The target is the iron-sulfur cluster assembly protein CyaY from Cupriavidus necator.

Target sequence: MPPLSESEFLALATQELDRIEATVEAAADAADADIEISRTGNVMELEFENGTKIIINSQAPMQELWVAARAGGFHFRRDGERWIDTRNGGELYAALSGYVSEQAGAALTLG

Starting antibody Fv, numbered sequentially along each chain: VH: QVQLQESGPGLVKPSQTLSLTCSFSGFLHDPSKKAFGWIRQPSGKGLEWLAYIDKDGDTNYNPSLKSRLTISKDTSKNQVSLKITSVTAADTAVYFCARLRKGTIRYWGQGTLVTVSS VL: DIQMTQSTSSLSASVGDRVTITCRASQRINKNLAWYQQKPGKAVKLLIYYANRLRSGVPSRFSGSGSGTDYTLTISSLQQEDFATYFCQQGYSGVLTFGQGTKLEIK

A model of the two together, with the target as the first chain:
Amino acid sequence: MPPLSESEFLALATQELDRIEATVEAAADAADADIEISRTGNVMELEFENGTKIIINSQAPMQELWVAARAGGFHFRRDGERWIDTRNGGELYAALSGYVSEQAGAALTLG
Amino acid sequence: QVQLQESGPGLVKPSQTLSLTCSFSGFLHDPSKKAFGWIRQPSGKGLEWLAYIDKDGDTNYNPSLKSRLTISKDTSKNQVSLKITSVTAADTAVYFCARLRKGTIRYWGQGTLVTVSS
Amino acid sequence: DIQMTQSTSSLSASVGDRVTITCRASQRINKNLAWYQQKPGKAVKLLIYYANRLRSGVPSRFSGSGSGTDYTLTISSLQQEDFATYFCQQGYSGVLTFGQGTKLEIK
């Protein structure tokens, strides 16, 4: 597949951040978990009851979504309609389910 | 399944103190970090918020009733309590315990009727 | 205090109808609005929070909309179990206030 233009990437990344926000909010509601979501530009912050955070942002030069969680720093690149971890091949929402569940102290399924 | 169960006296005489307790269970994680509150509904009337206690233990009260209200939380017993001093017939209502998040009531108890009558 | 007004106290409808219930705040509440369903003998249920977010487990025929001071609850195809009293509630100011309720009755 040809590489995306910067504007195409930013549109897809913004769309994905919007979907992540909605999905986290719905999963938190289902689990009665208190997760504070904030966004500034291309950066999303999830703050958990235990005071820990997950930071999710787009990186246009790399055409990636970057996730900083207690579990580590992870980079996701678009592959078809999905976002795939550049090191281990894991799918974004499956991975986020794990990161978010660990820091929330409750099982949450995203995606 | 999250459950809230109110316990109260049923009947209280005017000028006495009304004491209510709510027991909560079914939370996946430590409820000491969760907010709880009280709402009441007089017969055939609307809902009136009374108080809540937040995750940090800070209290908030309905300003019109604040001088008569005390909310407290006992995390070791998974309980939240409300006291209303100097009750009158106007305090007759169904009293609901509530689990709150971001100003929204996520779970309600079934309610307990308290009647103020001599 | 922020006052919440539900101008319709009672509404008659038939199974299958599309129903809209309105709620107005006395000042802007930045979508900090929730909708509840109350039936006799049952626990009050949260349906919608933050104006338009559906509570987990609530049927998709329920939806919420609005911003600023004007908010609506919509039931797209009324079912038998939806006959109940519906309350709106704001939580923007740290003081919680409720609308008067709208009773939805069988026509």

All structures and binding outcomes here were computed, and none was measured.

## Mutant 1

Heavy-chain L28W + K34N with light-chain S56Y greatly reduced predicted binding relative to the starting design. Lys34 had formed salt bridges with target Asp32 and Glu49 and hydrogen-bonded to the Asp32 backbone. Leu28 had only grazed target Ala31, while Ser56 had met target Asp29 and Ala30. The mutant could not be placed reliably, so the lost positive charge was only a suspect.

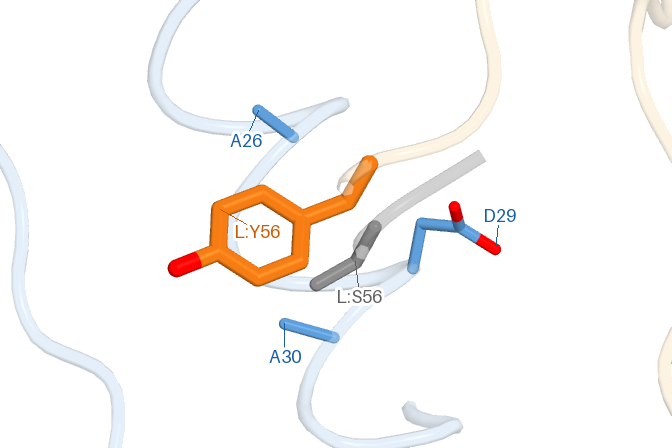
Light-chain S56Y near target Asp29 and Ala30, with the old side chain gray, the new one orange and target residues blue. Throughout, dashed lines are the polar contacts of just the one model drawn; the description keeps to bonds found in a majority of the models.

## Mutant 2

Heavy-chain H29L, in CDR-H1, improved predicted binding and became the best design so far. Histidine had just brushed target Gly105, whereas leucine nestled against target Ala33 and Ala106. An aliphatic side chain probably suited those methyl groups better than a polar ring did. Heavy-chain Arg101 also gained a salt bridge to target Asp29, while light-chain Arg55 lost one.

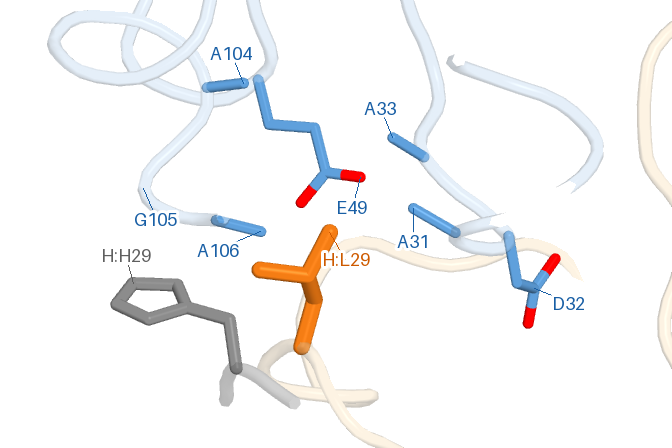
Heavy-chain H29L beside target Ala33, Gly105 and Ala106.

## Mutant 3

With heavy-chain R99N + R101G, the antibody was predicted to bind far more weakly than the best design so far. These CDR-H3 arginines had paired with target carboxylates: Arg99 with Asp32 and Asp34, Arg101 with Glu25, Asp29 and Asp34. No dependable complex emerged, plausibly because neither replacement could balance that concentrated negative charge.

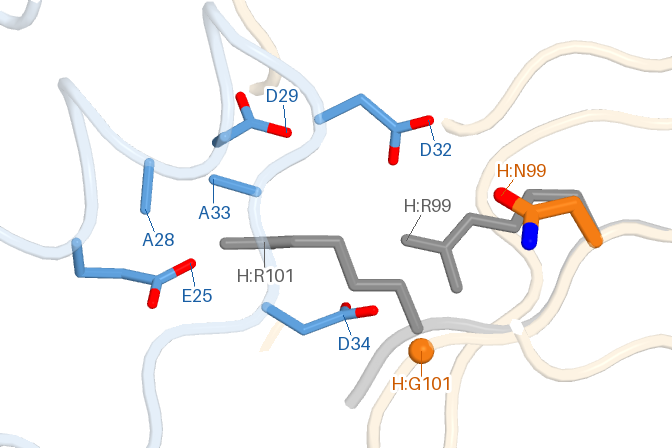
Heavy-chain R99N + R101G overlaid on the earlier pose, near target Glu25, Asp29, Asp32 and Asp34.

## Mutant 4

Heavy-chain K34T + Y107W with light-chain R55Y sharply reduced predicted binding. Lys34 had held target Glu49 and the Asp32 backbone, Tyr107 had rested against Asp32, and Arg55 had skimmed target Asp29. The new binding geometry was uncertain. Removing two positive charges or enlarging the ring at 107 could each have contributed.

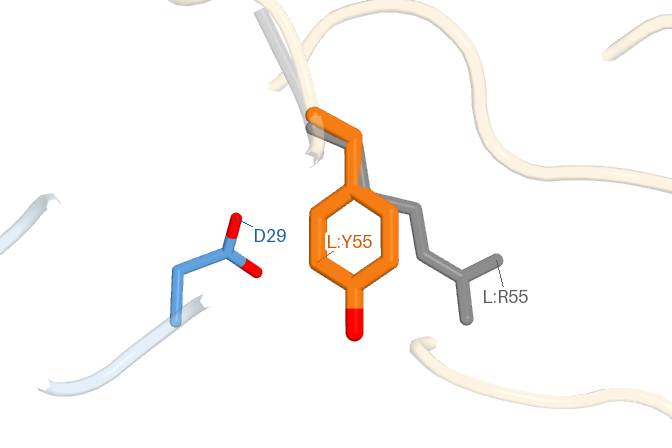
Light-chain R55Y overlaid on the earlier pose, beside target Asp29.

## Mutant 5

Heavy-chain G57D + light-chain S56Y left predicted binding essentially unchanged, and the pair was not kept. Position 57, in CDR-H2, had no lasting target contact with either residue. Tyr56, in CDR-L2, did what serine had done, lying against target Ala30 and hydrogen-bonding to target Asp29 through its own backbone.

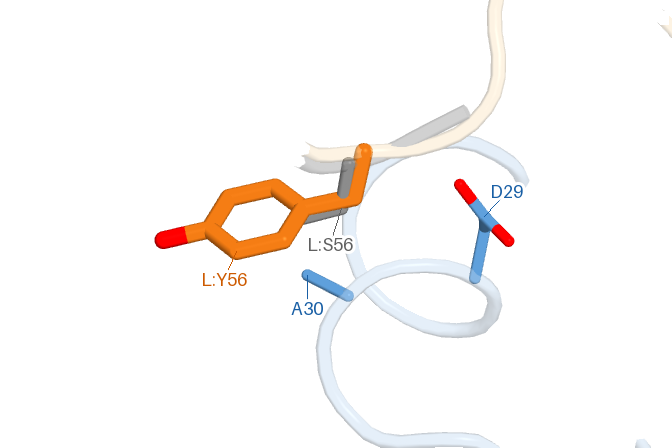
Light-chain S56Y beside target Asp29 and Ala30.

## Mutant 6

The heavy-chain L29V + light-chain S56G mutant was predicted to bind more weakly. Valine still reached target Ala33 but no longer Ala106. Glycine kept the backbone hydrogen bond to target Asp29 but lost the contact with Ala30. Both swaps shortened side chains facing alanines, suggesting that lost packing was the cost, although nearby salt bridges also rearranged.

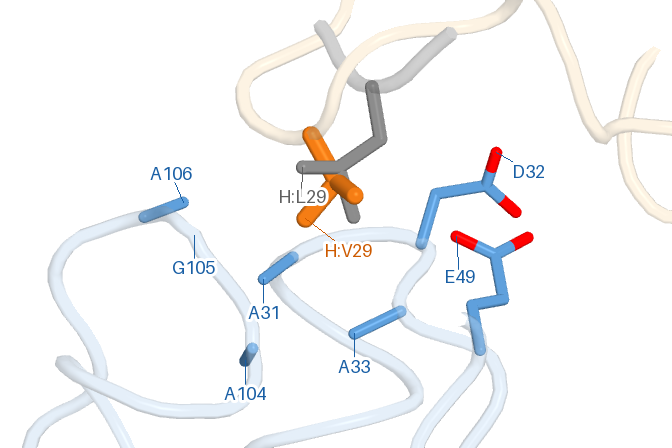
Heavy-chain L29V near target Ala33 and Ala106.

## Mutant 7

After light-chain L54Q, predicted binding was about the same, so leucine stayed. Both residues sat at the fringe of target Asp29, apparently too peripheral for their polarity to matter. A new contact between heavy-chain Lys102 and target Glu25 brought no evident benefit.

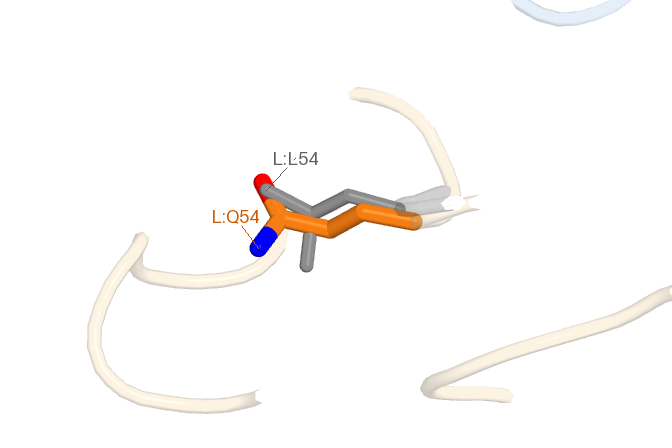
Light-chain L54Q, with no target residue close enough to draw.

## Mutant 8

Heavy-chain F27I + K34Q reduced predicted binding by a wide margin. Phe27 had made only glancing contact with target Asp32, while Lys34 had bonded to that residue's backbone and paired with target Glu49. The mutant had no trustworthy placement. Glutamine can donate hydrogen bonds but is neutral, like the asparagine and threonine tried earlier. That pattern suggested a need for charge at 34, though it was never changed alone.

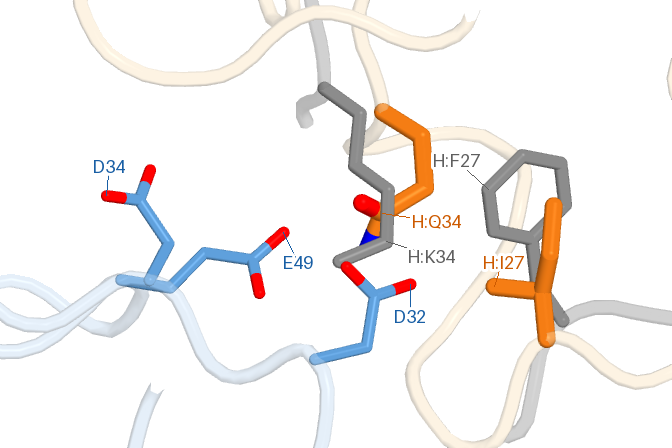
Heavy-chain F27I + K34Q near target Asp32, Asp34 and Glu49.

## Mutant 9

Heavy-chain R99K was predicted to bind much more weakly. Lysine still formed salt bridges with target Asp32 and Asp34, so charge alone was evidently insufficient. Arginine's flat guanidinium group may have spanned the aspartates better and helped position the loop. Consistent with that, heavy-chain Arg101 lost its salt bridge to target Asp29, and heavy-chain Lys102 lost its bridge to target Glu25.

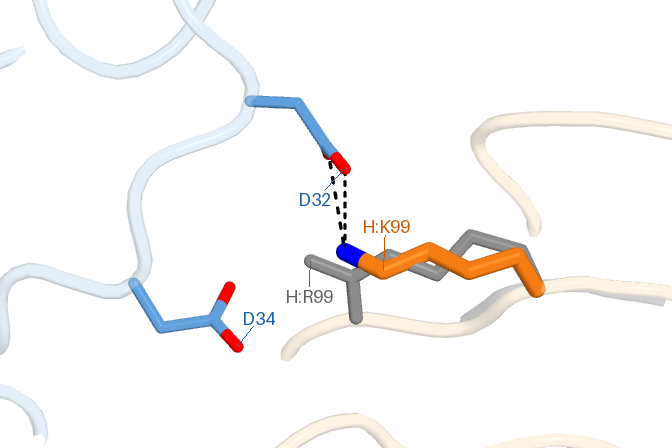
Heavy-chain R99K beside target Asp32 and Asp34.

## Mutant 10

Heavy-chain L28E + R106H with light-chain S56Y improved predicted binding, and all three swaps were carried forward. Arg106 had formed salt bridges with target Asp29 and Asp32; the smaller histidine simply hydrogen-bonded to Asp29. Tyr56 kept serine's contacts and also leaned against Asp29, while Glu28 remained marginal, near target Ala106 and Ala107. Individual contributions could not be separated here, but not every salt bridge was indispensable.

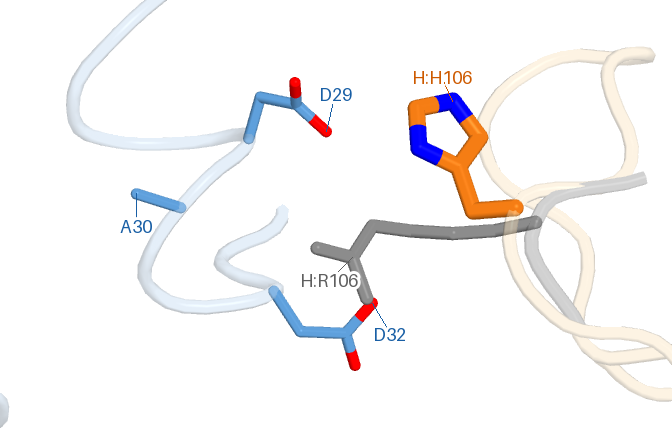
Heavy-chain R106H near target Asp29, Ala30 and Asp32.

## Mutant 11

For heavy-chain F27H + R99Y + K102L, predicted binding was greatly reduced. Phe27 had lain against target Asp32, Arg99 had bridged Asp32 and Asp34, and Lys102 had hydrogen-bonded to the target Ile35 backbone. No reliable arrangement remained. Given the earlier lysine result, losing Arg99 may have been enough, but leucine also lacked Lys102's hydrogen-bonding amine.

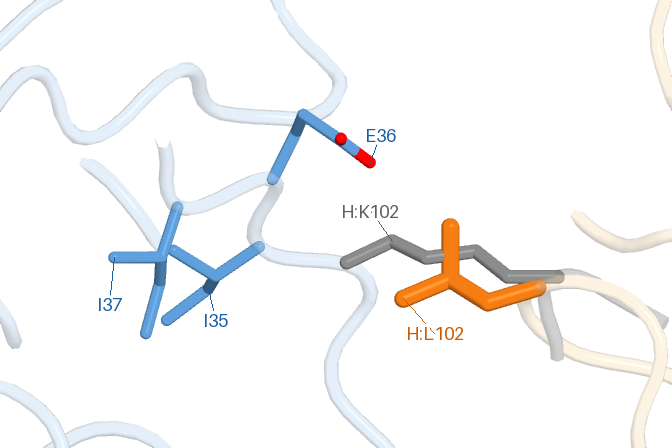
Heavy-chain K102L overlaid on the earlier pose, near target Ile35, Glu36 and Ile37.

## Mutant 12

Light-chain Y56S, a return to the original residue, reduced predicted binding, so tyrosine stayed. Serine preserved the backbone hydrogen bond and the target Ala30 contact but no longer covered target Asp29. Neighboring light-chain Arg55 also lost its hydrogen bond to the Asp29 backbone. This single swap showed that tyrosine helped in this background, probably through packing against Asp29 that it had lacked in mutant 5.

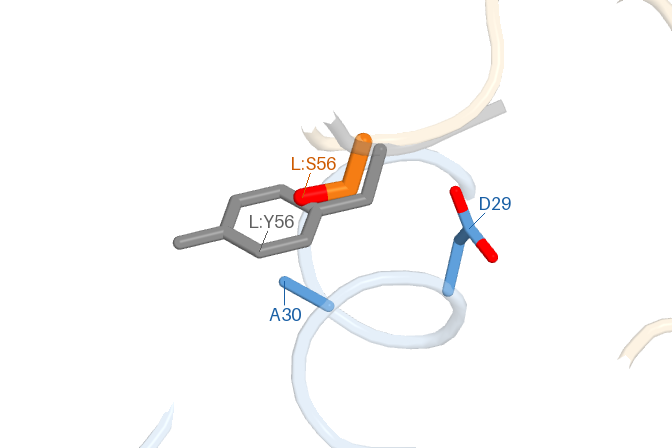
Light-chain Y56S beside target Asp29 and Ala30.

## Mutant 13

Combining heavy-chain R101V + light-chain Y49I gave a design predicted to bind far more weakly. Arg101 had paired with target Glu25 and Asp34 and bonded to the Ala33 backbone. Tyr49, a framework residue, had hydrogen-bonded to target Glu25 and lain across Glu25 and Asp29. The new interface was unresolved, but neither hydrocarbon side chain could have supplied those polar interactions.

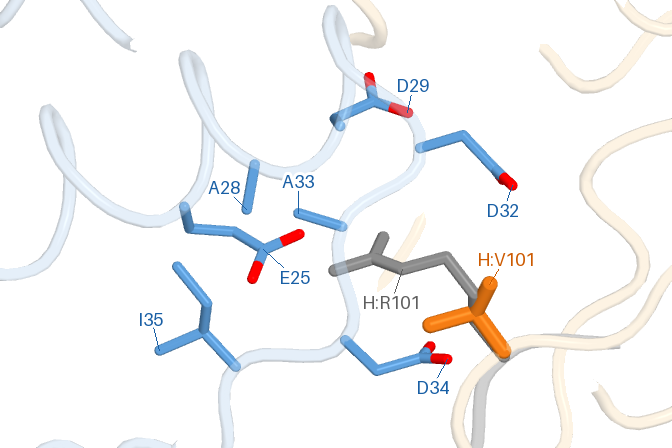
Heavy-chain R101V overlaid on the earlier pose, near target Glu25, Ala33 and Asp34.

## Mutant 14

Heavy-chain R99Y + R101E severely reduced predicted binding. The arginines serving target Glu25, Asp32 and Asp34 were gone, and no convincing complex was modelled. Glutamate probably compounded the loss by bringing a negative charge toward an already acidic patch.

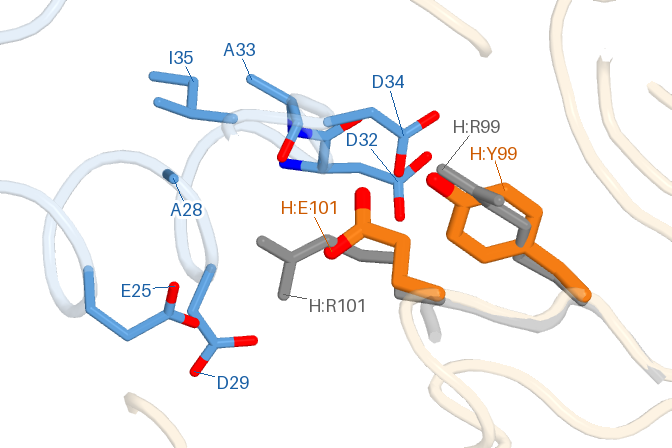
Heavy-chain R99Y + R101E overlaid on the earlier pose, near target Glu25, Asp32 and Asp34.

## Mutant 15

With heavy-chain T104S + light-chain V95P, the antibody was predicted to bind more tightly and became the best design so far. Neither position, in CDR-H3 and CDR-L3 respectively, touched the target consistently before or after, so contacts did not explain the gain. An effect on loop shape was possible, since proline restricts the backbone and serine removes a branch.

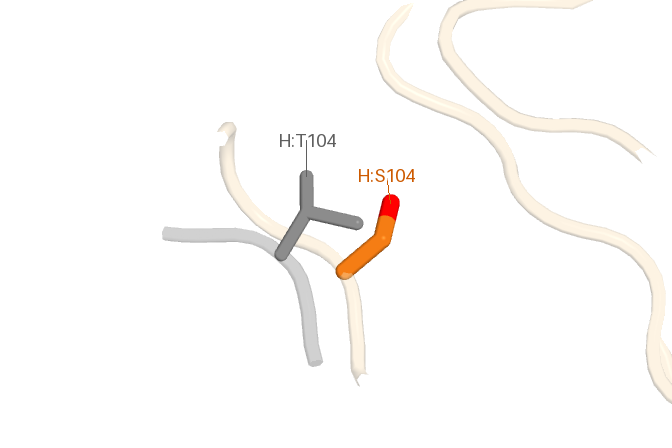
Heavy-chain T104S, with no target residue close enough to draw.

## Mutant 16

Heavy-chain Y107R with light-chain Y49W + R53F greatly reduced predicted binding. Arg107 lost tyrosine's contact with target Asp32 and found no steady partner despite its charge. Trp49 still covered target Glu25 and Asp29 but lacked the hydrogen bond to Glu25, and Phe53 only grazed Glu25 where arginine had pressed against it. Any of these losses could have mattered, and new salt bridges elsewhere did not compensate.

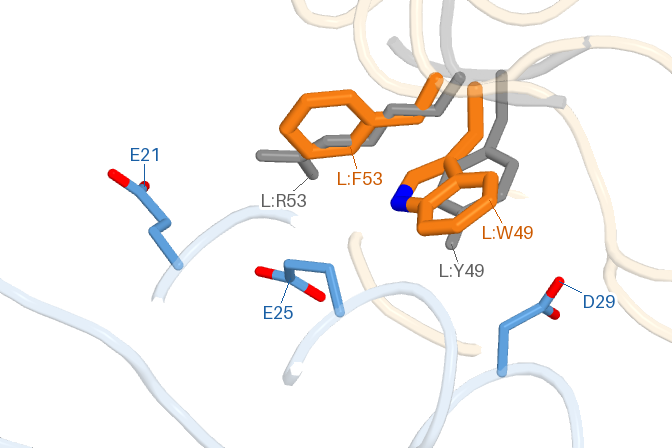
Light-chain Y49W + R53F near target Glu21, Glu25 and Asp29.

## The final design

Mutant 15 was the best overall, predicted to bind far more tightly than the starting design, with a confidently modelled interface. It carried heavy-chain L28E + H29L + T104S + R106H and light-chain S56Y + V95P.

Final sequence: VH: QVQLQESGPGLVKPSQTLSLTCSFSGFELDPSKKAFGWIRQPSGKGLEWLAYIDKDGDTNYNPSLKSRLTISKDTSKNQVSLKITSVTAADTAVYFCARLRKGSIHYWGQGTLVTVSS VL: DIQMTQSTSSLSASVGDRVTITCRASQRINKNLAWYQQKPGKAVKLLIYYANRLRYGVPSRFSGSGSGTDYTLTISSLQQEDFATYFCQQGYSGPLTFGQGTKLEIK

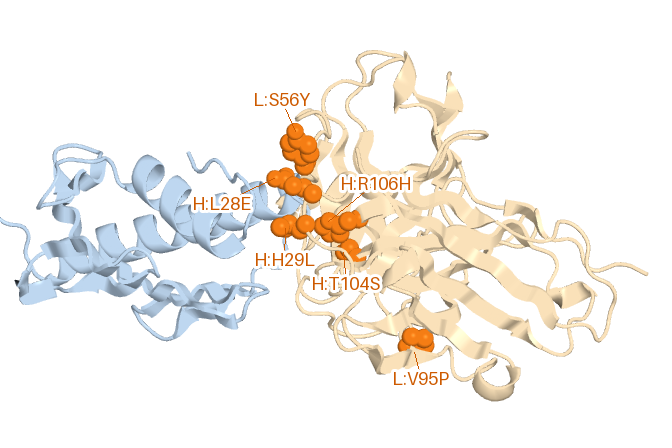
The final complex, with the target pale blue, the binder pale orange and side chains that differ from the start as orange spheres.

The predictions favored well-placed positive charges facing target Glu25, Asp32 and Asp34. The clearest case was heavy-chain Arg99, where even lysine fell short. Heavy-chain Arg101 and Lys34 also looked important, though only from combined swaps.

Around that charged core, they favored leucine at heavy-chain 29 against target Ala33 and Ala106, and tyrosine at light-chain 56 over target Asp29 and Ala30, in the presence of heavy-chain Glu28 and His106. With less direct evidence, they supported keeping tyrosine at light-chain 49, for its hydrogen bond to target Glu25, and at heavy-chain 107, against target Asp32. They argued against neutralizing or reversing the core charges, shortening the side chains that reached the alanines, and assuming that any extra arginine would help on an acidic surface.